A lysine on a loop of the target meets both antibody chains in the starting model, lying against two heavy-chain rings and pairing with a light-chain acid. The target is a Bacillaceae recombinase family protein, possibly a single domain, and the binder is an Fv. All structures and outcomes here are computed predictions, with no binding measured.

Target: MKKKMKAVGYVSVIKKYAKSKEHQKVMQGFQLLCDKKGWELVEIYEDKKESSKDPTPEMARMFREVSMNKDSDIEITIHYAFGGYMVNQKKQDTVSNL

Starting design: VH: QVQLVQSGAEVKKPGASVKVSCKASGYTFTSYGMHWVRQAPGQGLEYMGWINRDGDDTNYAQKFQGRVTMTRDTSISTVYMEVRRLRSDDTAVYYCATYLTTGDVWGQGTLVTVSS VL: DIVMTQSPSSLSASVGDRVTITCRASQNIIYYLHWYQHEPGKAPKLLIYAAKFLEGGVTSRFSGSGSGTDFTLTISTLQPEDFATYYCLQSIQIIDTFGGGTKVDIK

The predicted pose of the binder on its target:
């Protein structure tokens, strides 16, 4: 019996849209994708910005904790960008659009 | 004070091996892995590989596969990087590095010269 | 392996100039692009991580931009201490890859 690979998600949203139906679908989509692939979704790093120019401290935190940390047990990083989920599978050296 | 202190310069002949040490202090050694990077004279930086914090997962760039071994000794907070079957184009400054939550930390570099 | 192509390989500029260095990845690396400064006789130093985040203690004259395959490092007002070689590094794969470097000479 194999352990599930662990995944994290990243998304940014303009704060006034954080409770919109569209954003709620995006947030649910991380879990749906992980369920379909058999991954354990550990955390979604979310930046809620006043404007598109605002800093993204959660993206920075995710990079320091996961993406730049080769000792992290997180194997999957899912970025929501450009209307889709971009998946990086660290140990398989693959990046894919879903 | 966070430091990575590397062993001293070495002169080797082609075909020999070299083992560079990298001693860590000022942070929790068992929480972070170690990267190795080199720079040959007149060349750019070259990523060699890394060893995880537990020492049970090592990954080497394809160029070094089969010639490089990285190990760690937690009792003395030290990582080792060994290059076997040295060639003249292995002459370089070798660096160890780690990425802490507070920033990157690099050793001072170790010059390895391979000449006949 | 992902190939990282830096441009230009070298440049000369005057103190006060705005300097722009580019890095192109052979495939999509999202934001997994980092910039390093390397002065002769010193260890490399991280300047920018994840394409755009300034490393702690790094002067705000440095900034980064880009995503996907095309990335830019900018020095807004070149200073004498910025004389160095600059490298991009991809970290999206198990094994990182440096670009070929850009040497910046102060004229």
């Amino acid at each position: 019996m194999k352990k599930k690979m662990k995944a994290v998600g990243y998304v940014s949203v303009i704060k006034k849209y954080a409770k919109s139906k569209e954003h709620q679908k995006v947030m649910q989509g991380f879990q749906l994708l992980c369920d379909k692939k058999g991954w354990e979704l550990v955390e979604i790093y979310e930046d809620k910005k006043e404007s598109s120019k605002d800093p993204t401290p959660e993206m920075a935190r995710m990079f320091r904790e996961v993406s730049m940390n080769k000792d992290s047990d997180i194997e999957i990083t899912i970025h929501y960008a450009f209307g889709g989920y971009m998946v990086n599978q660290k140990k398989q050296d693959t990046v894919s659009n879903l | 004070q966070v430091q990575l202190v590397q062993s001293g310069a070495e002169v080797k002949k082609p075909g020999a091996s070299v083992k560079v040490s990298c001693k860590a202090s000022g942070y929790t050694f068992t929480s972070y892995g170690m990267h190795w990077v080199r720079q040959a004279p007149g060349q750019g930086l070259e990523y060699m590989g890394w060893i995880n914090r537990d020492g049970d997962d090592t990954n080497y760039a394809q160029k070094f596969q089969g010639r490089v071994t990285m190990t760690r000794d937690t009792s003395i907070s030290t990582v080792y990087m060994e290059v076997r079957r040295l060639r003249s184009d292995d002459t370089a400054v070798y660096y160890c590095a780690t990425y802490l939550t507070t920033g990157d930390v690099w050793g001072q570099g170790t010059l390895v010269t391979v000449s006949s | 392996d992902i190939v990282m192509t830096q441009s230009p390989s070298s440049l000369s500029a005057s103190v006060g100039d705005r300097v722009t260095i580019t890095c192109r990845a052979s495939q999509n690396i999202i934001y997994y692009l980092h910039w390093y400064q390397h002065e002769p006789g010193k260890a490399p130093k991280l300047l920018i991580y994840a394409a755009k985040f300034l490393e702690g203690g790094v002067t705000s004259r440095f900034s980064g931009s880009g995503s996907g395959t095309d990335f830019t490092l900018t020095i807004s007002t070149l200073q004498p201490e910025d004389f160095a070689t600059y490298y991009c590094l991809q970290s999206i794969q198990i094994i990182d890859t440096f670009g070929g470097g850009t040497k910046v000479d102060i004229k």

Numbering is sequential along each chain. Binder residues are marked heavy or light, and all others belong to the target. That lysine is Lys70, which lies against heavy His35 and Trp50. The light chain covers the helical face from Met59 to Met68 and the strand residues His79, Met86 and Val95.

## Trial 1

Heavy G33K (CDR-H1) with light Y32S (CDR-L1) is predicted to be strongly deleterious. No reliable complex emerges. Heavy Gly33 makes a backbone hydrogen bond to Asp71, where lysine may not fit. Serine lacks the ring with which light Tyr32 covers Phe63 and reaches Ser67 and His79.

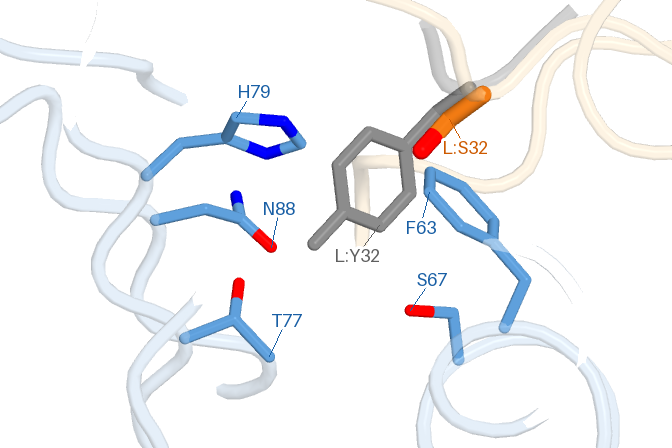
Light Y32S near Phe63, Ser67 and His79, with the old side chain gray, the new one orange and target residues blue. Each close-up shows one of several predicted models, with close polar atoms joined by dashes; the text counts only contacts that most of the models share.

## Trial 2

With heavy Y99D (CDR-H3), light F53N (CDR-L2) and light Q93N (CDR-L3), the modelled interface deteriorates sharply. The binder's placement becomes uncertain. Light Phe53 lies on Thr56, Met59 and Ala60, a largely nonpolar patch that probably suits asparagine poorly. The other edits put a charge near Met68 and shorten the side chain against Asp93.

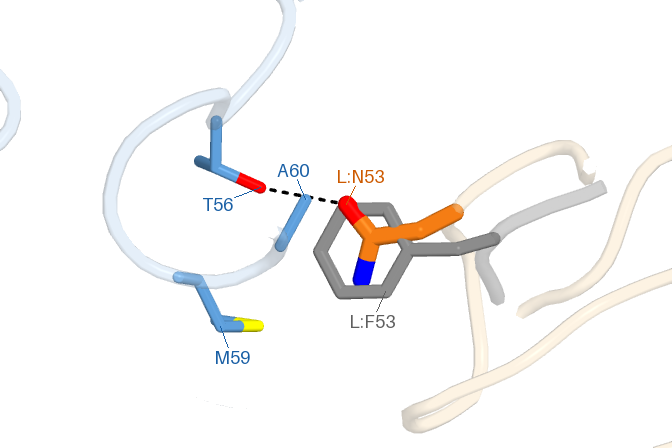
Light F53N beside Thr56, Met59 and Ala60.

## Trial 3

Light Y49F (framework), A50F (CDR-L2) and I94L (CDR-L3) are together predicted to be deleterious. Their new contacts cannot be modelled reliably. Light Ala50 already touches Phe63, so a ring may crowd it. The other edits remove a hydroxyl near Arg64 and Met68 and reshape the side chain against Lys90, Lys91 and Asp93.

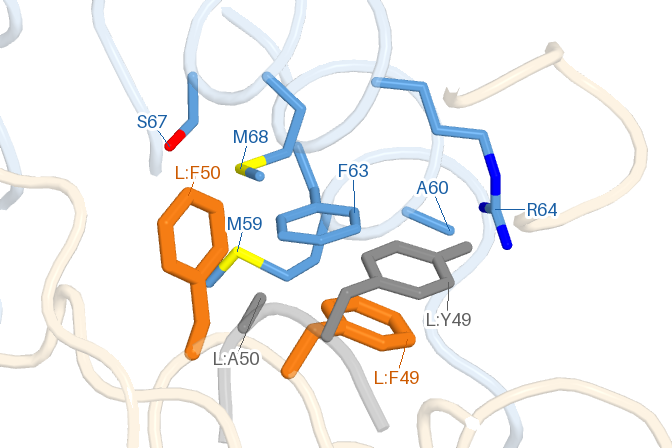
Light Y49F and A50F near Phe63, Arg64 and Met68.

## Trial 4

Under light I30H (CDR-L1), F53Y and D96S (CDR-L3), the modelled interface deteriorates greatly. No dependable arrangement is found. Serine cannot keep the salt bridge from light Asp96 to Lys70. Histidine adds polarity where light Ile30 rests on His79, Met86 and Val95, as does tyrosine near Met59.

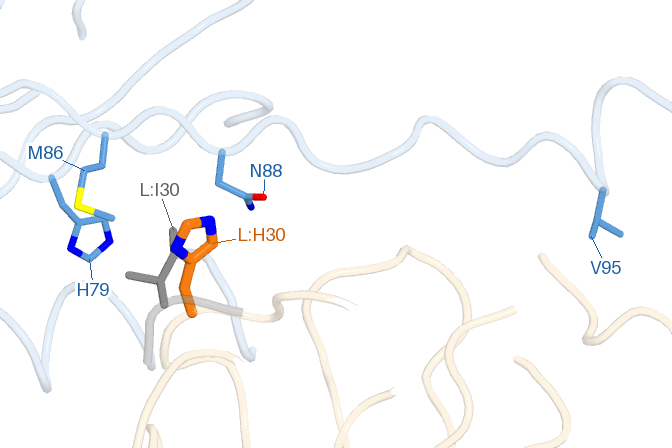
Light I30H facing His79, Met86 and Val95.

## Trial 5

Light E55W (CDR-L2) plus I94E is predicted to be highly deleterious. The model cannot settle on a complex. Tryptophan forfeits the salt bridge to Arg64, while the new glutamate, though near Lys90 and Lys91, may be repelled by Asp93.

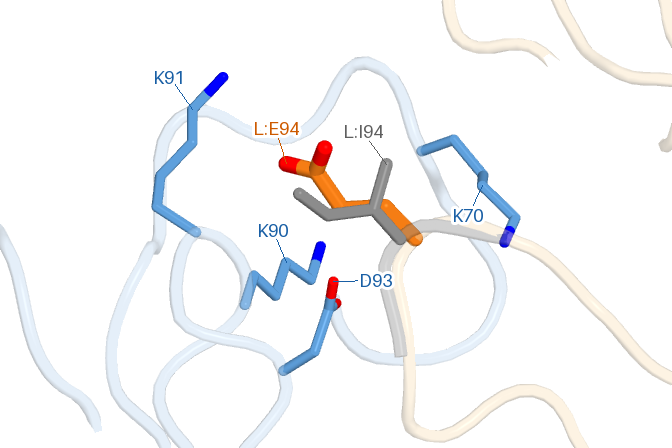
Light I94E among Lys70, Lys90, Lys91 and Asp93.

## Trial 6

Heavy Y99N with light Y31A (CDR-L1) and Y32H is predicted to be neutral. Heavy position 99 still grazes Met68, and light Ala31 keeps Phe63 but loses Met59. Light His32 gives up His79 yet retains Phe63 and the hydrogen bond to Ser67, suggesting that another polar ring can serve. Light Ile94 loses its backbone bond to Asp93. The starting design remains the running best.

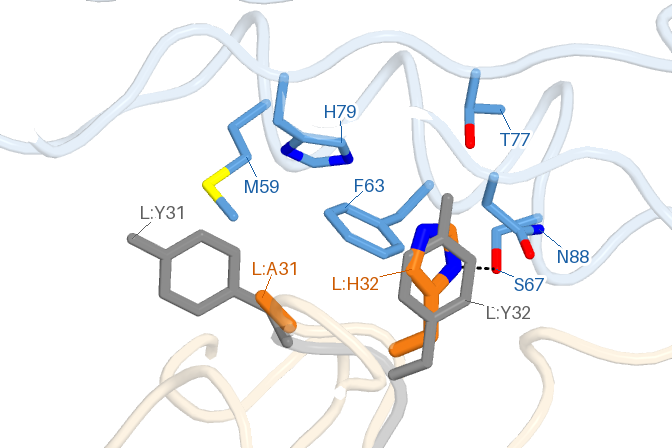
Light Y32H and Y31A near Met59, Phe63, Ser67 and His79.

## Trial 7

Light D96E is predicted to be beneficial. Glutamate keeps the salt bridge to Lys70 and now also packs against that residue, probably thanks to its extra methylene. This design becomes the running best.

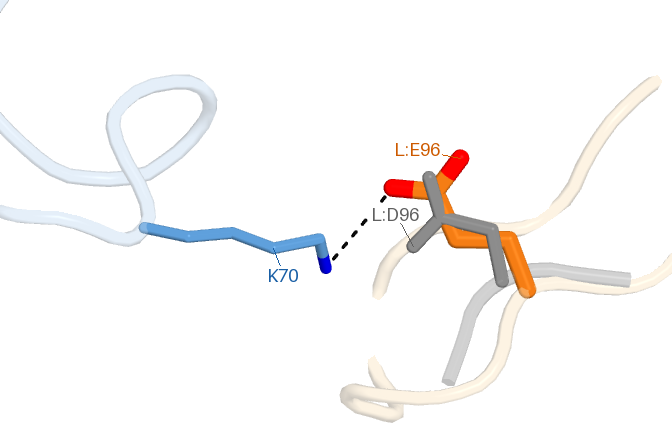
Light D96E beside Lys70.

## Trial 8

With light F53I and Q93R, the modelled interface improves. Isoleucine keeps nonpolar contact with Met59 and Ala60, although Thr56 loses both this contact and a hydrogen bond from light Lys52. Arginine rests on Asp93 as glutamine did, but brings a complementary charge, and light Ile94 gains packing there. Both edits carry forward, their separate shares unknown.

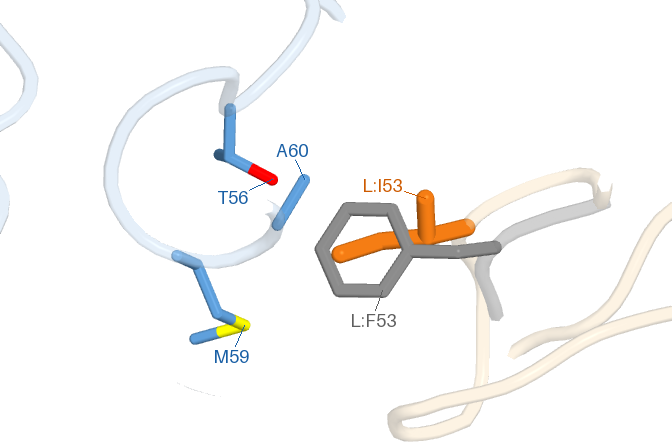
Light F53I near Thr56, Met59 and Ala60.

## Trial 9

Heavy T101P (CDR-H3) is predicted to be neutral. In this design threonine only brushes Arg64, and so does proline, leaving little to gain or lose. Threonine stays.

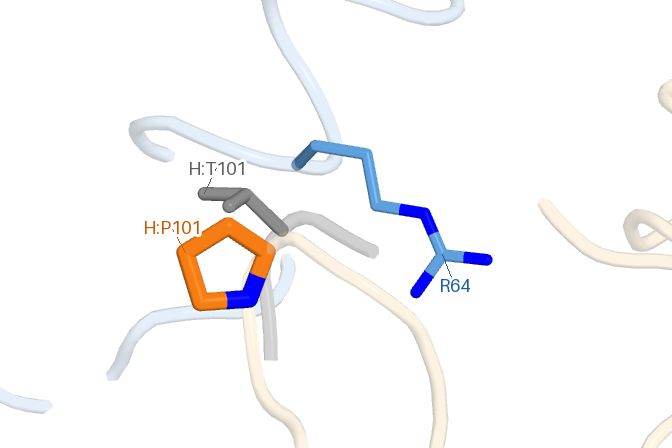
Heavy T101P beside Arg64.

## Trial 10

Heavy Y32H (CDR-H1) leaves the modelled interface about as good as before. Tyrosine skims Asp71 and histidine skims both Asn69 and Asp71, contacts apparently too marginal to matter. The edit is not kept.

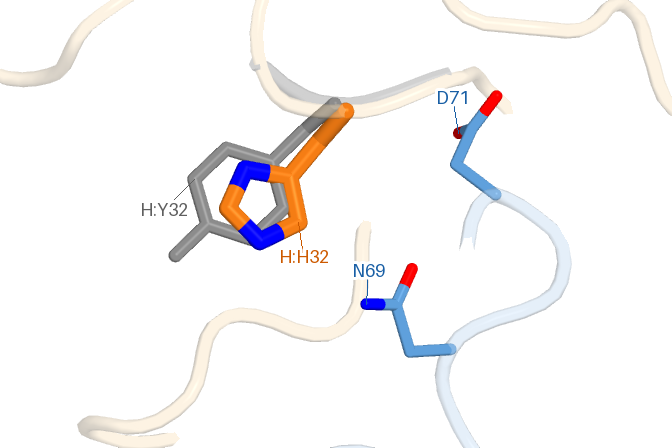
Heavy Y32H near Asn69 and Asp71.

## Trial 11

Heavy Y99I and G103A (CDR-H3) with light R93P are predicted to be strongly deleterious. The heavy positions keep their contact with Met68 and faint touch on Arg64. Proline removes the positive charge by Asp93, instead packing on Lys90 and making a backbone bond with Asp93. Despite small gains at Ser67 and Lys91, Lys70 loses its backbone bond to light Ile94 and its packing with light Glu96, perhaps because proline reshapes CDR-L3.

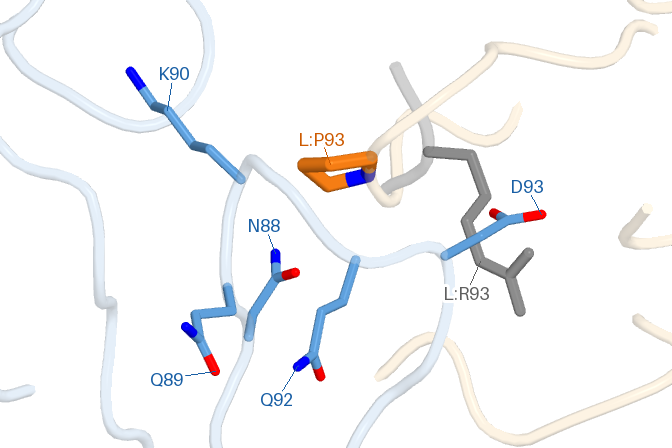
Light R93P near Lys90 and Asp93.

## Trial 12

On combining heavy R53K (CDR-H2) with light Y31K and Y49F, the modelled interface improves. Heavy Lys53 preserves the packing and backbone bond at Asp71, and light Phe49 keeps Ala60, Phe63, Arg64 and Met68. Light Lys31 retains Met59 but loses Phe63 and His79, and heavy Leu100 loses a backbone bond to Arg64. These contacts do not explain the gain. All three edits join the running best, so Y49F, also present in trial 3, is acceptable in this setting.

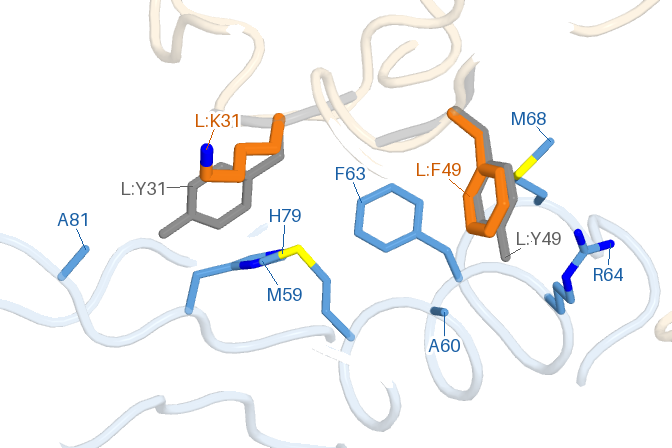
Light Y49F and Y31K near Met59, Phe63, Arg64 and Met68.

## Trial 13

Heavy G33N with light F49L is predicted to be very deleterious. Leucine keeps all four partners of the ring. Asparagine, however, loses the backbone bond to Asp71 and only grazes Met68, Lys70 and Asp71. Heavy Trp50 comes off Asp71 and light Ile94 stops packing on Asp93, though light Lys52 also escapes the like charge of Lys49. As in trial 1, heavy position 33 may lack room for a side chain, but neither trial isolates it.

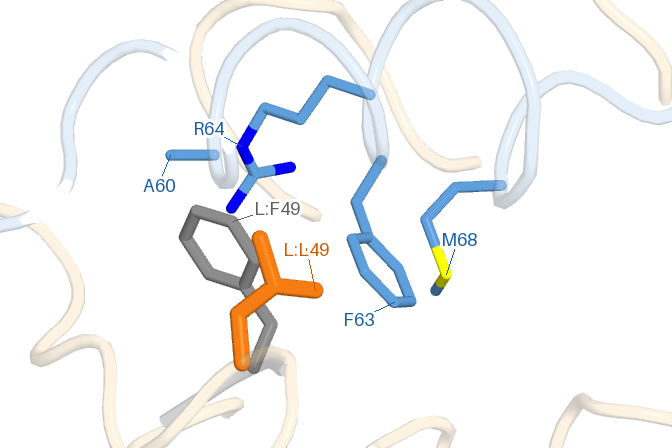
Light F49L against Ala60, Phe63, Arg64 and Met68.

## Trial 14

Light R93E alone is predicted to be deleterious. Arginine packs on Asp93 and hydrogen-bonds to its backbone, whereas glutamate does neither and just brushes Lys70. Light Ile94 also loses its packing and backbone bond with Asp93. Repulsion between the two acids is a likely cause.

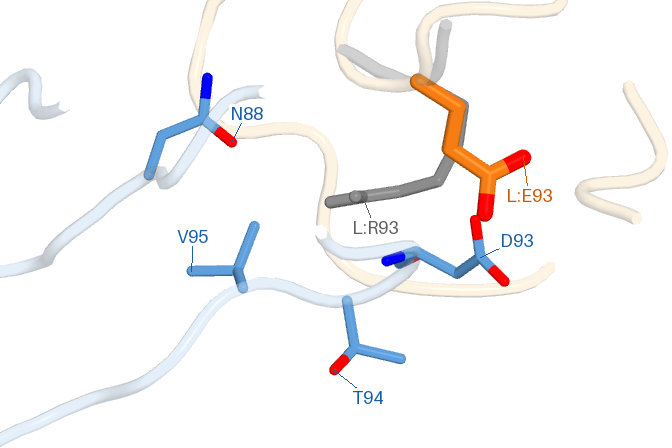
Light R93E near Asn88, Asp93 and Val95.

## Trial 15

With light Y32D, F49S and R93G, the modelled interface deteriorates severely. No trustworthy complex remains. Light Tyr32 in the running best touches Phe63 and Ser67 and hydrogen-bonds to His79 and Asn88. Shrinking it, the ring on the helix and the arginine at Asp93 all at once probably removes too much surface.

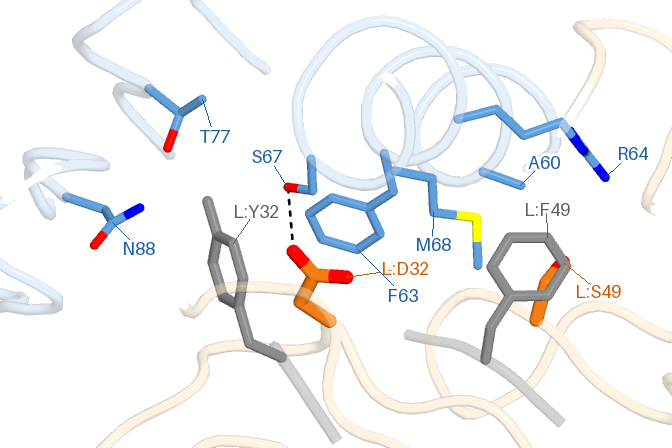
Light Y32D and F49S near Phe63, Arg64, Ser67, Met68 and Asn88.

## Trial 16

Heavy T101Q is predicted to be neutral. The longer glutamine packs on Arg64 and hydrogen-bonds to its backbone, where threonine hardly reaches. Why this brings no gain is unclear, and threonine stays.

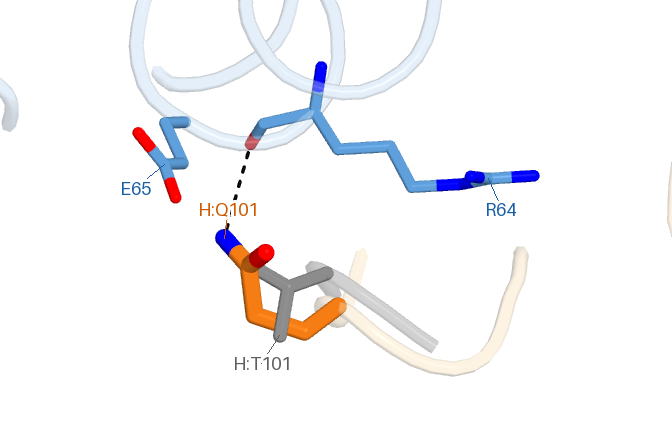
Heavy T101Q beside Arg64 and Glu65.

## Trial 17

Heavy N52Y (CDR-H2) with light R93L is predicted to be strongly deleterious. Tyrosine turns a faint touch on Asp71 into packing, but leucine leaves Asp93 and only skims Lys70 and Lys91. Losing the arginine's charge and hydrogen bond is a plausible cost, though the new ring may contribute.

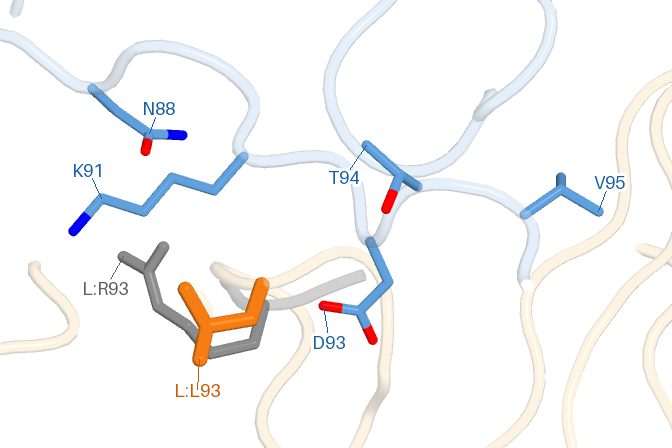
Light R93L near Lys91 and Asp93.

## Trial 18

Under light Y32T and R93L, the modelled interface deteriorates sharply. Threonine keeps only Phe63, losing Ser67 and the hydrogen bonds to His79 and Asn88. Leucine packs on Asp93 here but cannot replace arginine's hydrogen bond, and light Ile94 loses its packing there. Both losses probably matter.

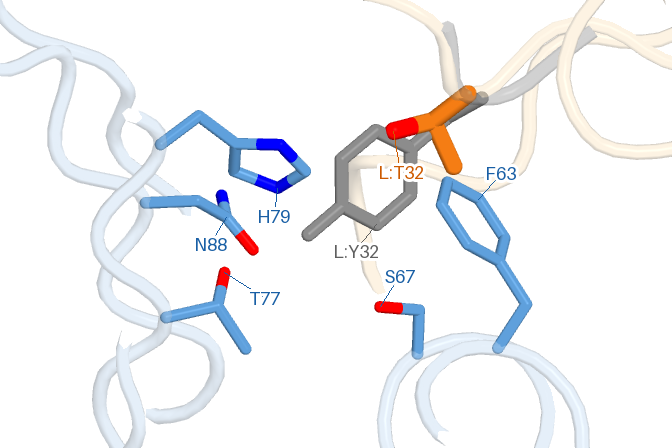
Light Y32T near Phe63, Ser67, His79 and Asn88.

## What the target wants

The overall best comes from trial 12 and carries heavy R53K with light Y31K, Y49F, F53I, Q93R and D96E. It is predicted to be far better than the start, and its interface is modelled with confidence.

Final design: VH: QVQLVQSGAEVKKPGASVKVSCKASGYTFTSYGMHWVRQAPGQGLEYMGWINKDGDDTNYAQKFQGRVTMTRDTSISTVYMEVRRLRSDDTAVYYCATYLTTGDVWGQGTLVTVSS VL: DIVMTQSPSSLSASVGDRVTITCRASQNIIKYLHWYQHEPGKAPKLLIFAAKILEGGVTSRFSGSGSGTDFTLTISTLQPEDFATYYCLQSIRIIETFGGGTKVDIK

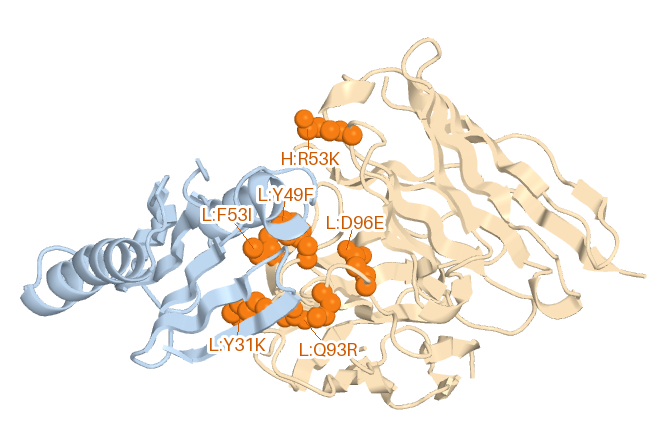
The final complex, with the target pale blue, the binder pale orange and side chains that differ from the start as orange spheres.

The predictions favor complementary charges. The clearest evidence, from single edits, supports glutamate over aspartate at light 96 against Lys70, and arginine over glutamate at light 93 against Asp93. Light Glu55 pairs with Arg64, while heavy Lys53 and Gly33 hold Asp71.

The remaining preferences rest on combined edits and are less certain. The predictions favor a polar ring at light 32, tyrosine or possibly histidine, next to Phe63. They also favor nonpolar side chains: phenylalanine at light 49 on the helix, a small alanine at light 50, and isoleucine at light 53 on Met59 and Ala60, at light 30 on Met86 and Val95, and at light 94 by Asp93.

Heavy 32 and 101 tolerate the changes tried without benefit. The predictions argue against an acid at light 93 and, more tentatively, against proline or leucine there, a side chain at heavy 33, small residues at light 32, and removing either salt bridge.